Mutating a nanobody against an Acidobacteriota DUF971 protein

The surface covered in this exercise is made mostly of β-strands, with a little adjoining loop, and mixes hydrophobic and polar side chains. It belongs to a DUF971 domain-containing protein from an Acidobacteriota bacterium, and the binder is a 116-residue nanobody. All structures and binding changes here are computed, not measured in the lab.

Target sequence: MTESYDRQAPETLALTGDNHVLQINWDDAHVSRHRLDALRAECPCAHCQGHSPEQSLNLTPAQFAGIQLTDMAVVGRYAYNLVFSDGHNTGIYTLKILYELPNSA

Starting nanobody: EVQLVESGGGLVQAGGSLGLSCSASGLAFSINVMGWYRQAPGKQREFVARITSDGSTTYADTVKGRFTISRDNAKNTVYLQMNSLKPEDTAVYYCSSGLGERIGYWGQGTLVTVSS

Predicted starting complex, target first:
Amino acid sequence: MTESYDRQAPETLALTGDNHVLQINWDDAHVSRHRLDALRAECPCAHCQGHSPEQSLNLTPAQFAGIQLTDMAVVGRYAYNLVFSDGHNTGIYTLKILYELPNSA
Amino acid sequence: EVQLVESGGGLVQAGGSLGLSCSASGLAFSINVMGWYRQAPGKQREFVARITSDGSTTYADTVKGRFTISRDNAKNTVYLQMNSLKPEDTAVYYCSSGLGERIGYWGQGTLVTVSS
Repeated sequence: MTESYDRQAPETLALTGDNHVLQINWDDAHVSRHRLDALRAECPCAHCQGHSPEQSLNLTPAQFAGIQLTDMAVVGRYAYNLVFSDGHNTGIYTLKILYELPNSA
Repeated sequence: EVQLVESGGGLVQAGGSLGLSCSASGLAFSINVMGWYRQAPGKQREFVARITSDGSTTYADTVKGRFTISRDNAKNTVYLQMNSLKPEDTAVYYCSSGLGERIGYWGQGTLVTVSS
């Protein structure tokens, strides 16, 4: 069962799985484990999500095999900008997105 | 905006001790590898110490046993405790941050001068 986000905060962040998994330990003891290829495929930016369902790119983790995280910067109080090794840097991943996204690892 | 700000540099006599700190902002600090590098006049910047997100440390051979890197993730700060200082340790010391083996950001540097 996926828990709903209600202002939980990350306590720790780590790259695990030989630097292919972002692990977040939340202050409510919830643990997120996200493969980087899955995060890249789920990028919330306008380009990756398209402007409408007909314009969706239908990205899959397989398209990003071996992708690495090159930067993770704080945006405001409730998000991170994730920068990937393919140069993609437009994704703003909110805490709600990261918390509610099902584990892929 | 990412900022790394070093402090604690100054003049110290040989055999003495000095503590440096580096305050970071704009980063997901706890997943970053933090490090210290130094550059003496007329020389290339060289590695001094590195501390990973999980606390593992690596030191240049020239400073092993004398310098200690540590971090405080609650304060977004990395430290370099320098003991048994030698004139050869005179340099501008730079804080660094990055993910994995990549360095993404540098501080402005703080000057350490060790007098004989």

Numbering is sequential along each chain rather than by an antibody scheme. The surface spans target residues Glu11 to Leu15, Leu69 to Gly76, and Tyr80. Each round mutates the template, meaning the best design so far, and is compared with it. The first template is the starting nanobody, which has no reliably predicted position on the target.

Round 1. With isoleucine in place of the binder's Gly26, in CDR1, predicted affinity falls. Neither version docks convincingly, so contacts cannot explain the drop. Glycine stays.

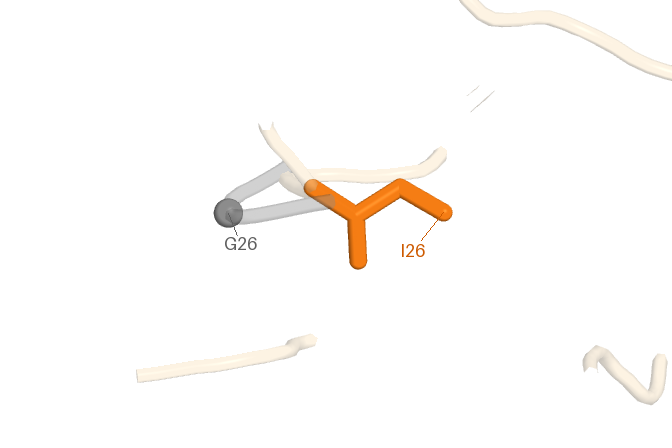
Isoleucine in place of Gly26, superposed with the old side chain in gray and the new in orange; target residues, blue in these close-ups, are too distant to appear. Only one of the repeated predictions is pictured each time, with dashes for its possible hydrogen bonds; the text goes by what most predictions agree on, which may be fewer bonds.

Round 2. Phenylalanine in place of Leu99, in CDR3, comes out behind in the prediction. The binding position remains uncertain, leaving no clear account of why the larger, aromatic side chain does worse. The template is unchanged.

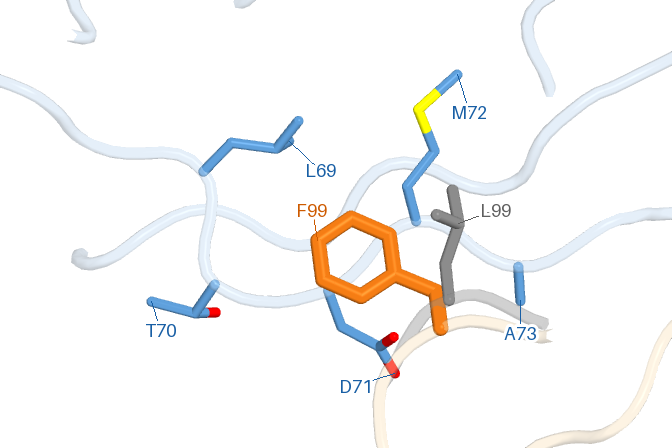
Phenylalanine in place of Leu99, superposed, with target residues Leu69 to Ala73.

Round 3. Isoleucine in place of Leu99 raises predicted affinity. A well-defined complex now appears, with Ile99 resting against the target's Leu69, Thr70 and Asp71. Isoleucine is the same size as leucine but branches closer to the backbone, so shape probably matters more here than bulk. Ile99 enters the template.

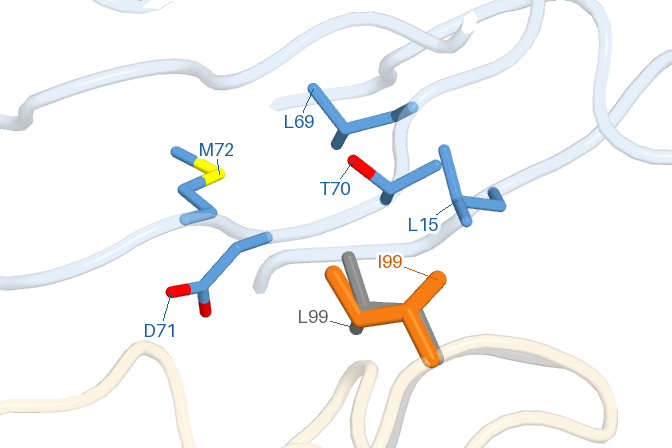
Isoleucine in place of Leu99, with target residues Leu15 and Leu69 to Met72.

Round 4. Valine goes in place of both Leu27 and Ile31 in CDR1, and predicted affinity falls sharply. In the template, Leu27 only grazes the target's Met72, Ala73 and Val74, whereas Ile31 nestles against Leu13, Ala14, Leu15 and Met72. The variant has no dependable placement. Shortening Ile31 may leave that hydrophobic patch underfilled, but the two effects cannot be separated. Both mutations are dropped.

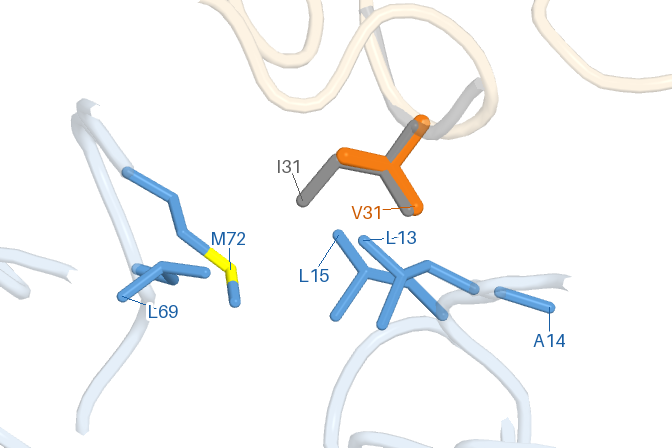
Valine in place of Ile31, superposed near the target's Leu13, Ala14, Leu15 and Met72.

Round 5. Tyrosine in place of Leu27, together with phenylalanine in place of Ser30, comes out far behind in the prediction. The template's Ser30, also in CDR1, hydrogen-bonds to the backbone of target Leu13, which a phenylalanine side chain cannot do. Either new ring might be why the model no longer settles on a complex, and neither is kept.

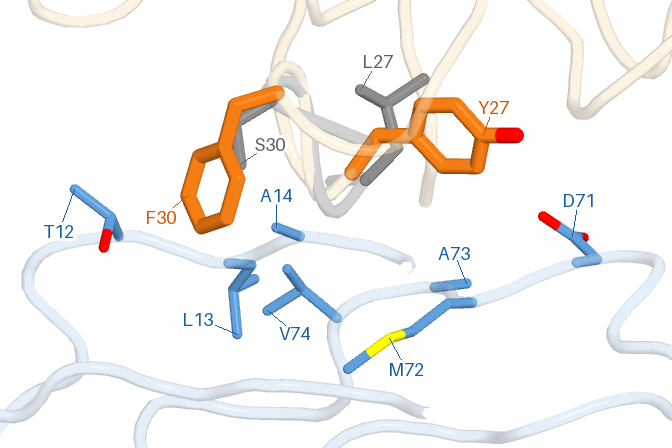
Phenylalanine in place of Ser30 and tyrosine in place of Leu27, superposed near target residues Thr12 to Ala14 and Asp71 to Val74.

Round 6. With tryptophan in place of Ser30 and isoleucine in place of CDR3's Tyr105, predicted affinity decreases steeply. Docking becomes uncertain, and two polar contacts are at stake: Ser30's bond to target Leu13, and Tyr105's bond to target Asp71, against which it also lies. Either loss could matter. The pair is discarded.

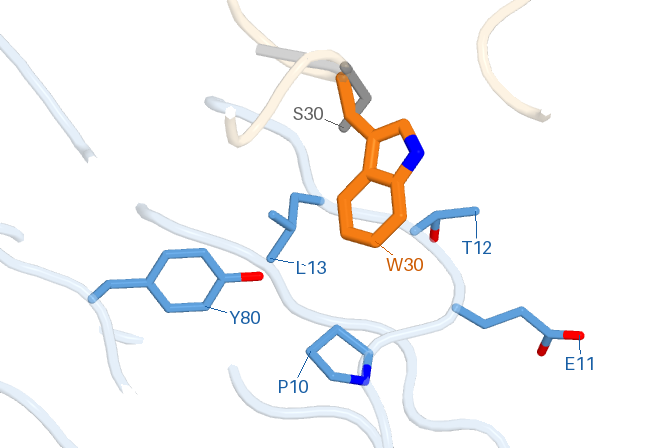
Tryptophan in place of Ser30, superposed near target residues Pro10 to Leu13 and Tyr80.

Round 7. Asparagine in place of Ser30 lowers predicted affinity. Although its amide can form hydrogen bonds, no reliable complex emerges to replace the one in which serine binds the target's Leu13 backbone. Polarity alone seems insufficient, and serine remains.

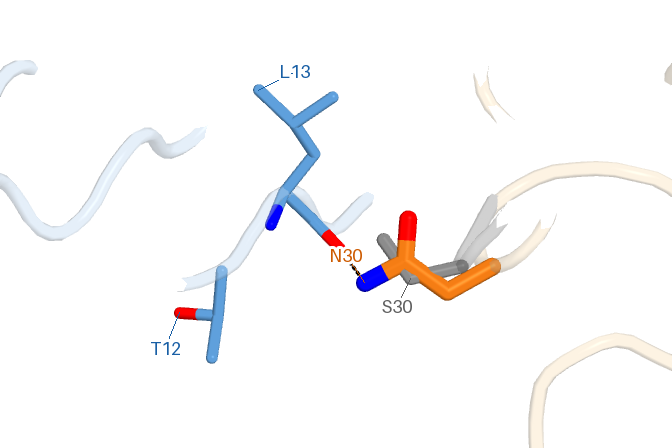
Asparagine in place of Ser30, with the target's Thr12 and Leu13.

Round 8. For isoleucine in place of Ser30, the prediction is a large fall in affinity. The binder again lacks a settled position. A branched hydrocarbon cannot reproduce serine's bond to target Leu13 and may also crowd the site. The template stands.

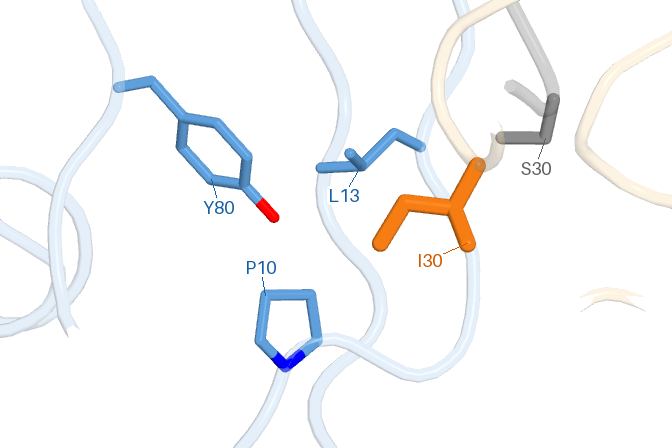
Isoleucine in place of Ser30, with the target's Pro10, Leu13 and Tyr80.

Round 9. Leucine in place of Ala28, in CDR1, comes out far behind in the prediction. Ala28 sits against target Met72, and their backbones share a hydrogen bond. With leucine the docking is unresolved, perhaps because the longer side chain holds those backbones apart. Alanine is retained.

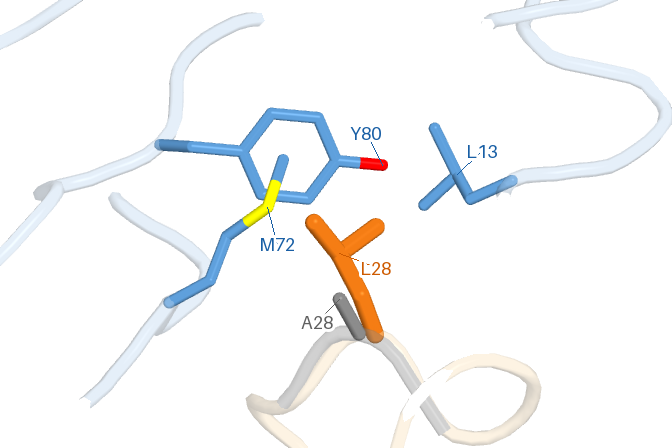
Leucine in place of Ala28, superposed near the target's Leu13, Met72 and Tyr80.

Round 10. Predicted affinity increases with aspartate in place of Ser30. Aspartate keeps the hydrogen bond to the target's Leu13 backbone and adds close contact with that residue. Its compact carboxylate may accept a backbone hydrogen bond more strongly than the neutral amide of similarly sized asparagine. Asp30 joins the template.

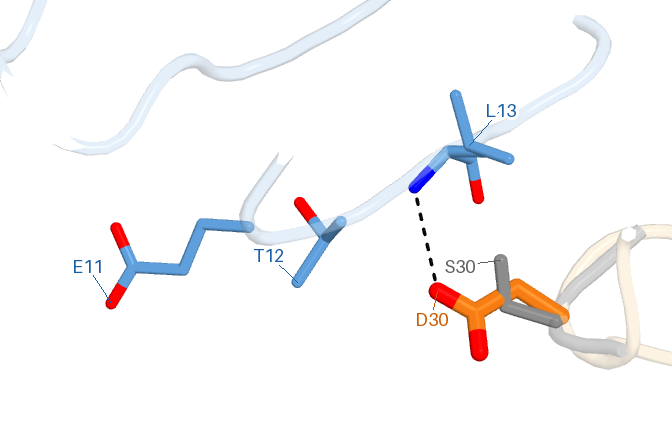
Aspartate in place of Ser30, with the target's Glu11, Thr12 and Leu13.

Round 11. Phenylalanine in place of Gly26, combined with tryptophan in place of Ile31, sends predicted affinity down sharply. In the template, Gly26 pairs its backbone with target Val74, and Ile31 covers the patch around Leu13 and Met72. The variant finds no trustworthy fit. Tryptophan may overfill the patch, though phenylalanine could also be responsible. Neither is carried forward.

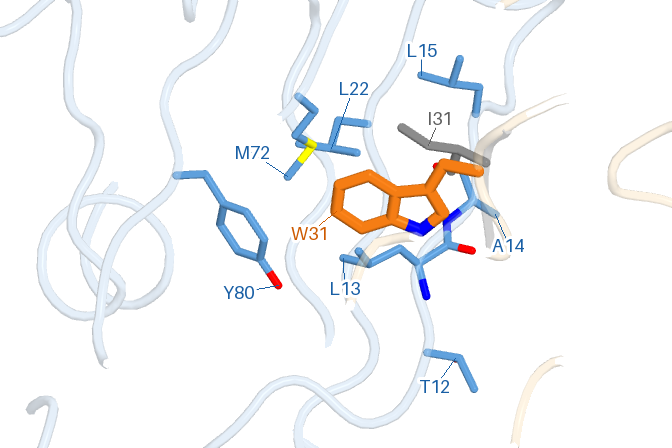
Tryptophan in place of Ile31, superposed near target residues including Leu13, Leu15, Met72 and Tyr80.

Round 12. Arginine in place of Asp30 comes out far behind in the prediction. Aspartate's contacts with target Leu13 give way to an ill-defined complex. Arginine is long, positive and a hydrogen-bond donor, plausibly a mismatch for a site that suits a short acceptor. Asp30 stays.

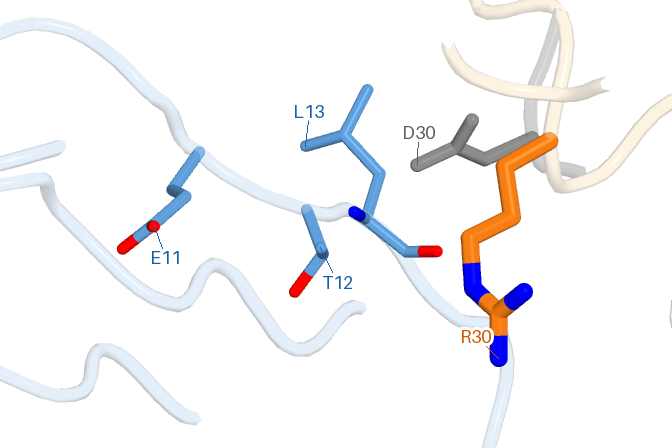
Arginine in place of Asp30, with the target's Glu11, Thr12 and Leu13.

Round 13. With asparagine in place of Gly104, in CDR3, predicted affinity rises. Glycine makes no lasting contact, whereas asparagine hydrogen-bonds to the backbone of target Thr70 and leans on Asp71. The amide appears to reach a backbone group that glycine leaves unused. Asn104 is adopted.

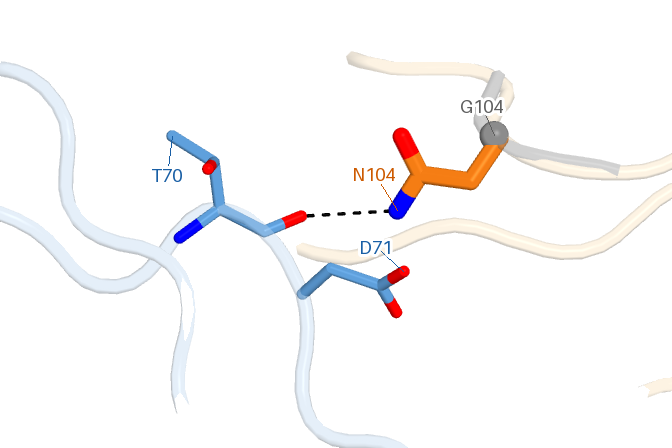
Asparagine in place of Gly104, with the target's Thr70 and Asp71.

Round 14. Arginine in place of Gly26 and tyrosine in place of Asn32, both in CDR1, together come out ahead in the prediction. Arg26 preserves the backbone pairing with target Val74, lies against that residue and bonds to the backbone of Gly76. Where Asn32 has no consistent contact, Tyr32 hydrogen-bonds to target Asp71 and the Met72 backbone. Elsewhere, the binder's Ala28 gains contact with target Tyr80, while Asn104 stops leaning on Asp71. Both new side chains offer reach and a polar tip, but neither can be credited alone. Both enter the template.

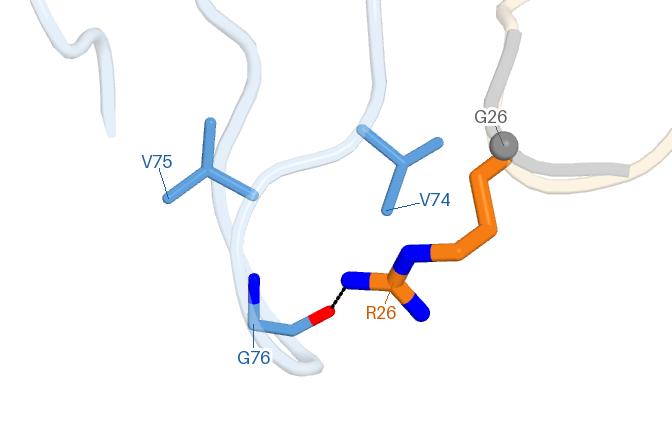
Arginine in place of Gly26, with the target's Val74, Val75 and Gly76.

Round 15. Tyrosine in place of Asp30 brings a large decrease in predicted affinity. It still meets the target, touching Thr12 and Leu13, but its hydrogen bond goes to the backbone of Glu11 instead of Leu13. This suggests that the particular bond to Leu13 matters more than wider contact. Aspartate is kept.

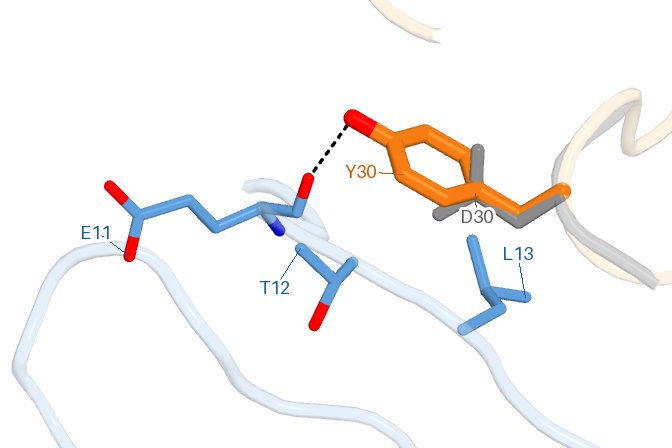
Tyrosine in place of Asp30, with the target's Glu11, Thr12 and Leu13.

Round 16. When tryptophan goes in place of Tyr105, predicted affinity falls. Like tyrosine, it rests on target Asp71 and hydrogen-bonds to it, so local contacts do not explain the result. However, the binder's Arg26 loses its packing against Val74 and its bond to Gly76, hinting that the larger ring shifts the whole nanobody. Tyr105 remains.

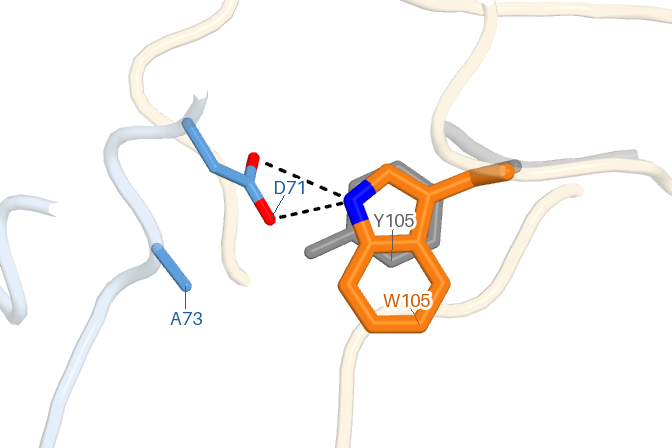
Tryptophan in place of Tyr105, with the target's Asp71 and Ala73.

The best design is the template from round 14, carrying Arg26, Asp30, Tyr32, Ile99 and Asn104. It comes out far ahead of the starting nanobody in the prediction and has a confidently modelled interface.

Final nanobody: EVQLVESGGGLVQAGGSLGLSCSASRLAFDIYVMGWYRQAPGKQREFVARITSDGSTTYADTVKGRFTISRDNAKNTVYLQMNSLKPEDTAVYYCSSGIGERINYWGQGTLVTVSS

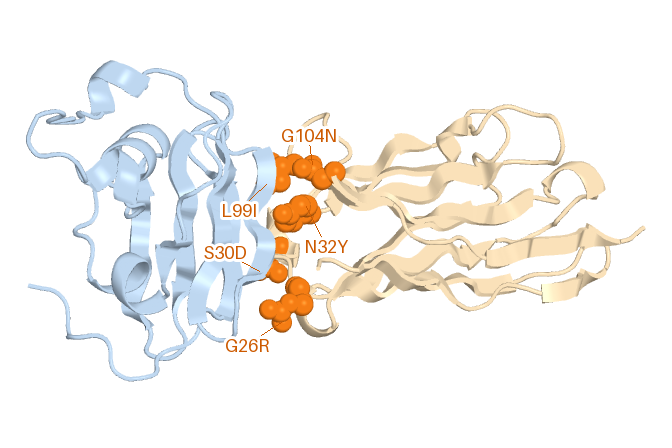
The final complex, with the target in pale blue, the binder in pale orange and the mutated side chains as orange spheres.

On this target, the predictions favor a binder that satisfies exposed backbone groups with closely fitted side chains. In CDR1, positions 26 and 28 pair backbone to backbone with the target's Val74 and Met72, much like an added strand. Small alanine suits 28, a short acceptor such as aspartate suits 30 beside target Leu13, and isoleucine at 31 covers the hydrophobic patch. Arginine at 26 and tyrosine at 32 are favored as a pair.

In CDR3, the predictions favor isoleucine at 99 against the target's Leu69 to Asp71, asparagine at 104 for the Thr70 backbone, and tyrosine at 105 for Asp71. The binder's Arg102 also touches Thr70 but is untested. They disfavor leucine at 28, isoleucine, arginine, tyrosine or even asparagine at 30, phenylalanine at 99 and tryptophan at 105. Isoleucine at 26 is disfavored in the starting design, and resizing Ile31 looks risky, though it is tested only alongside other mutations.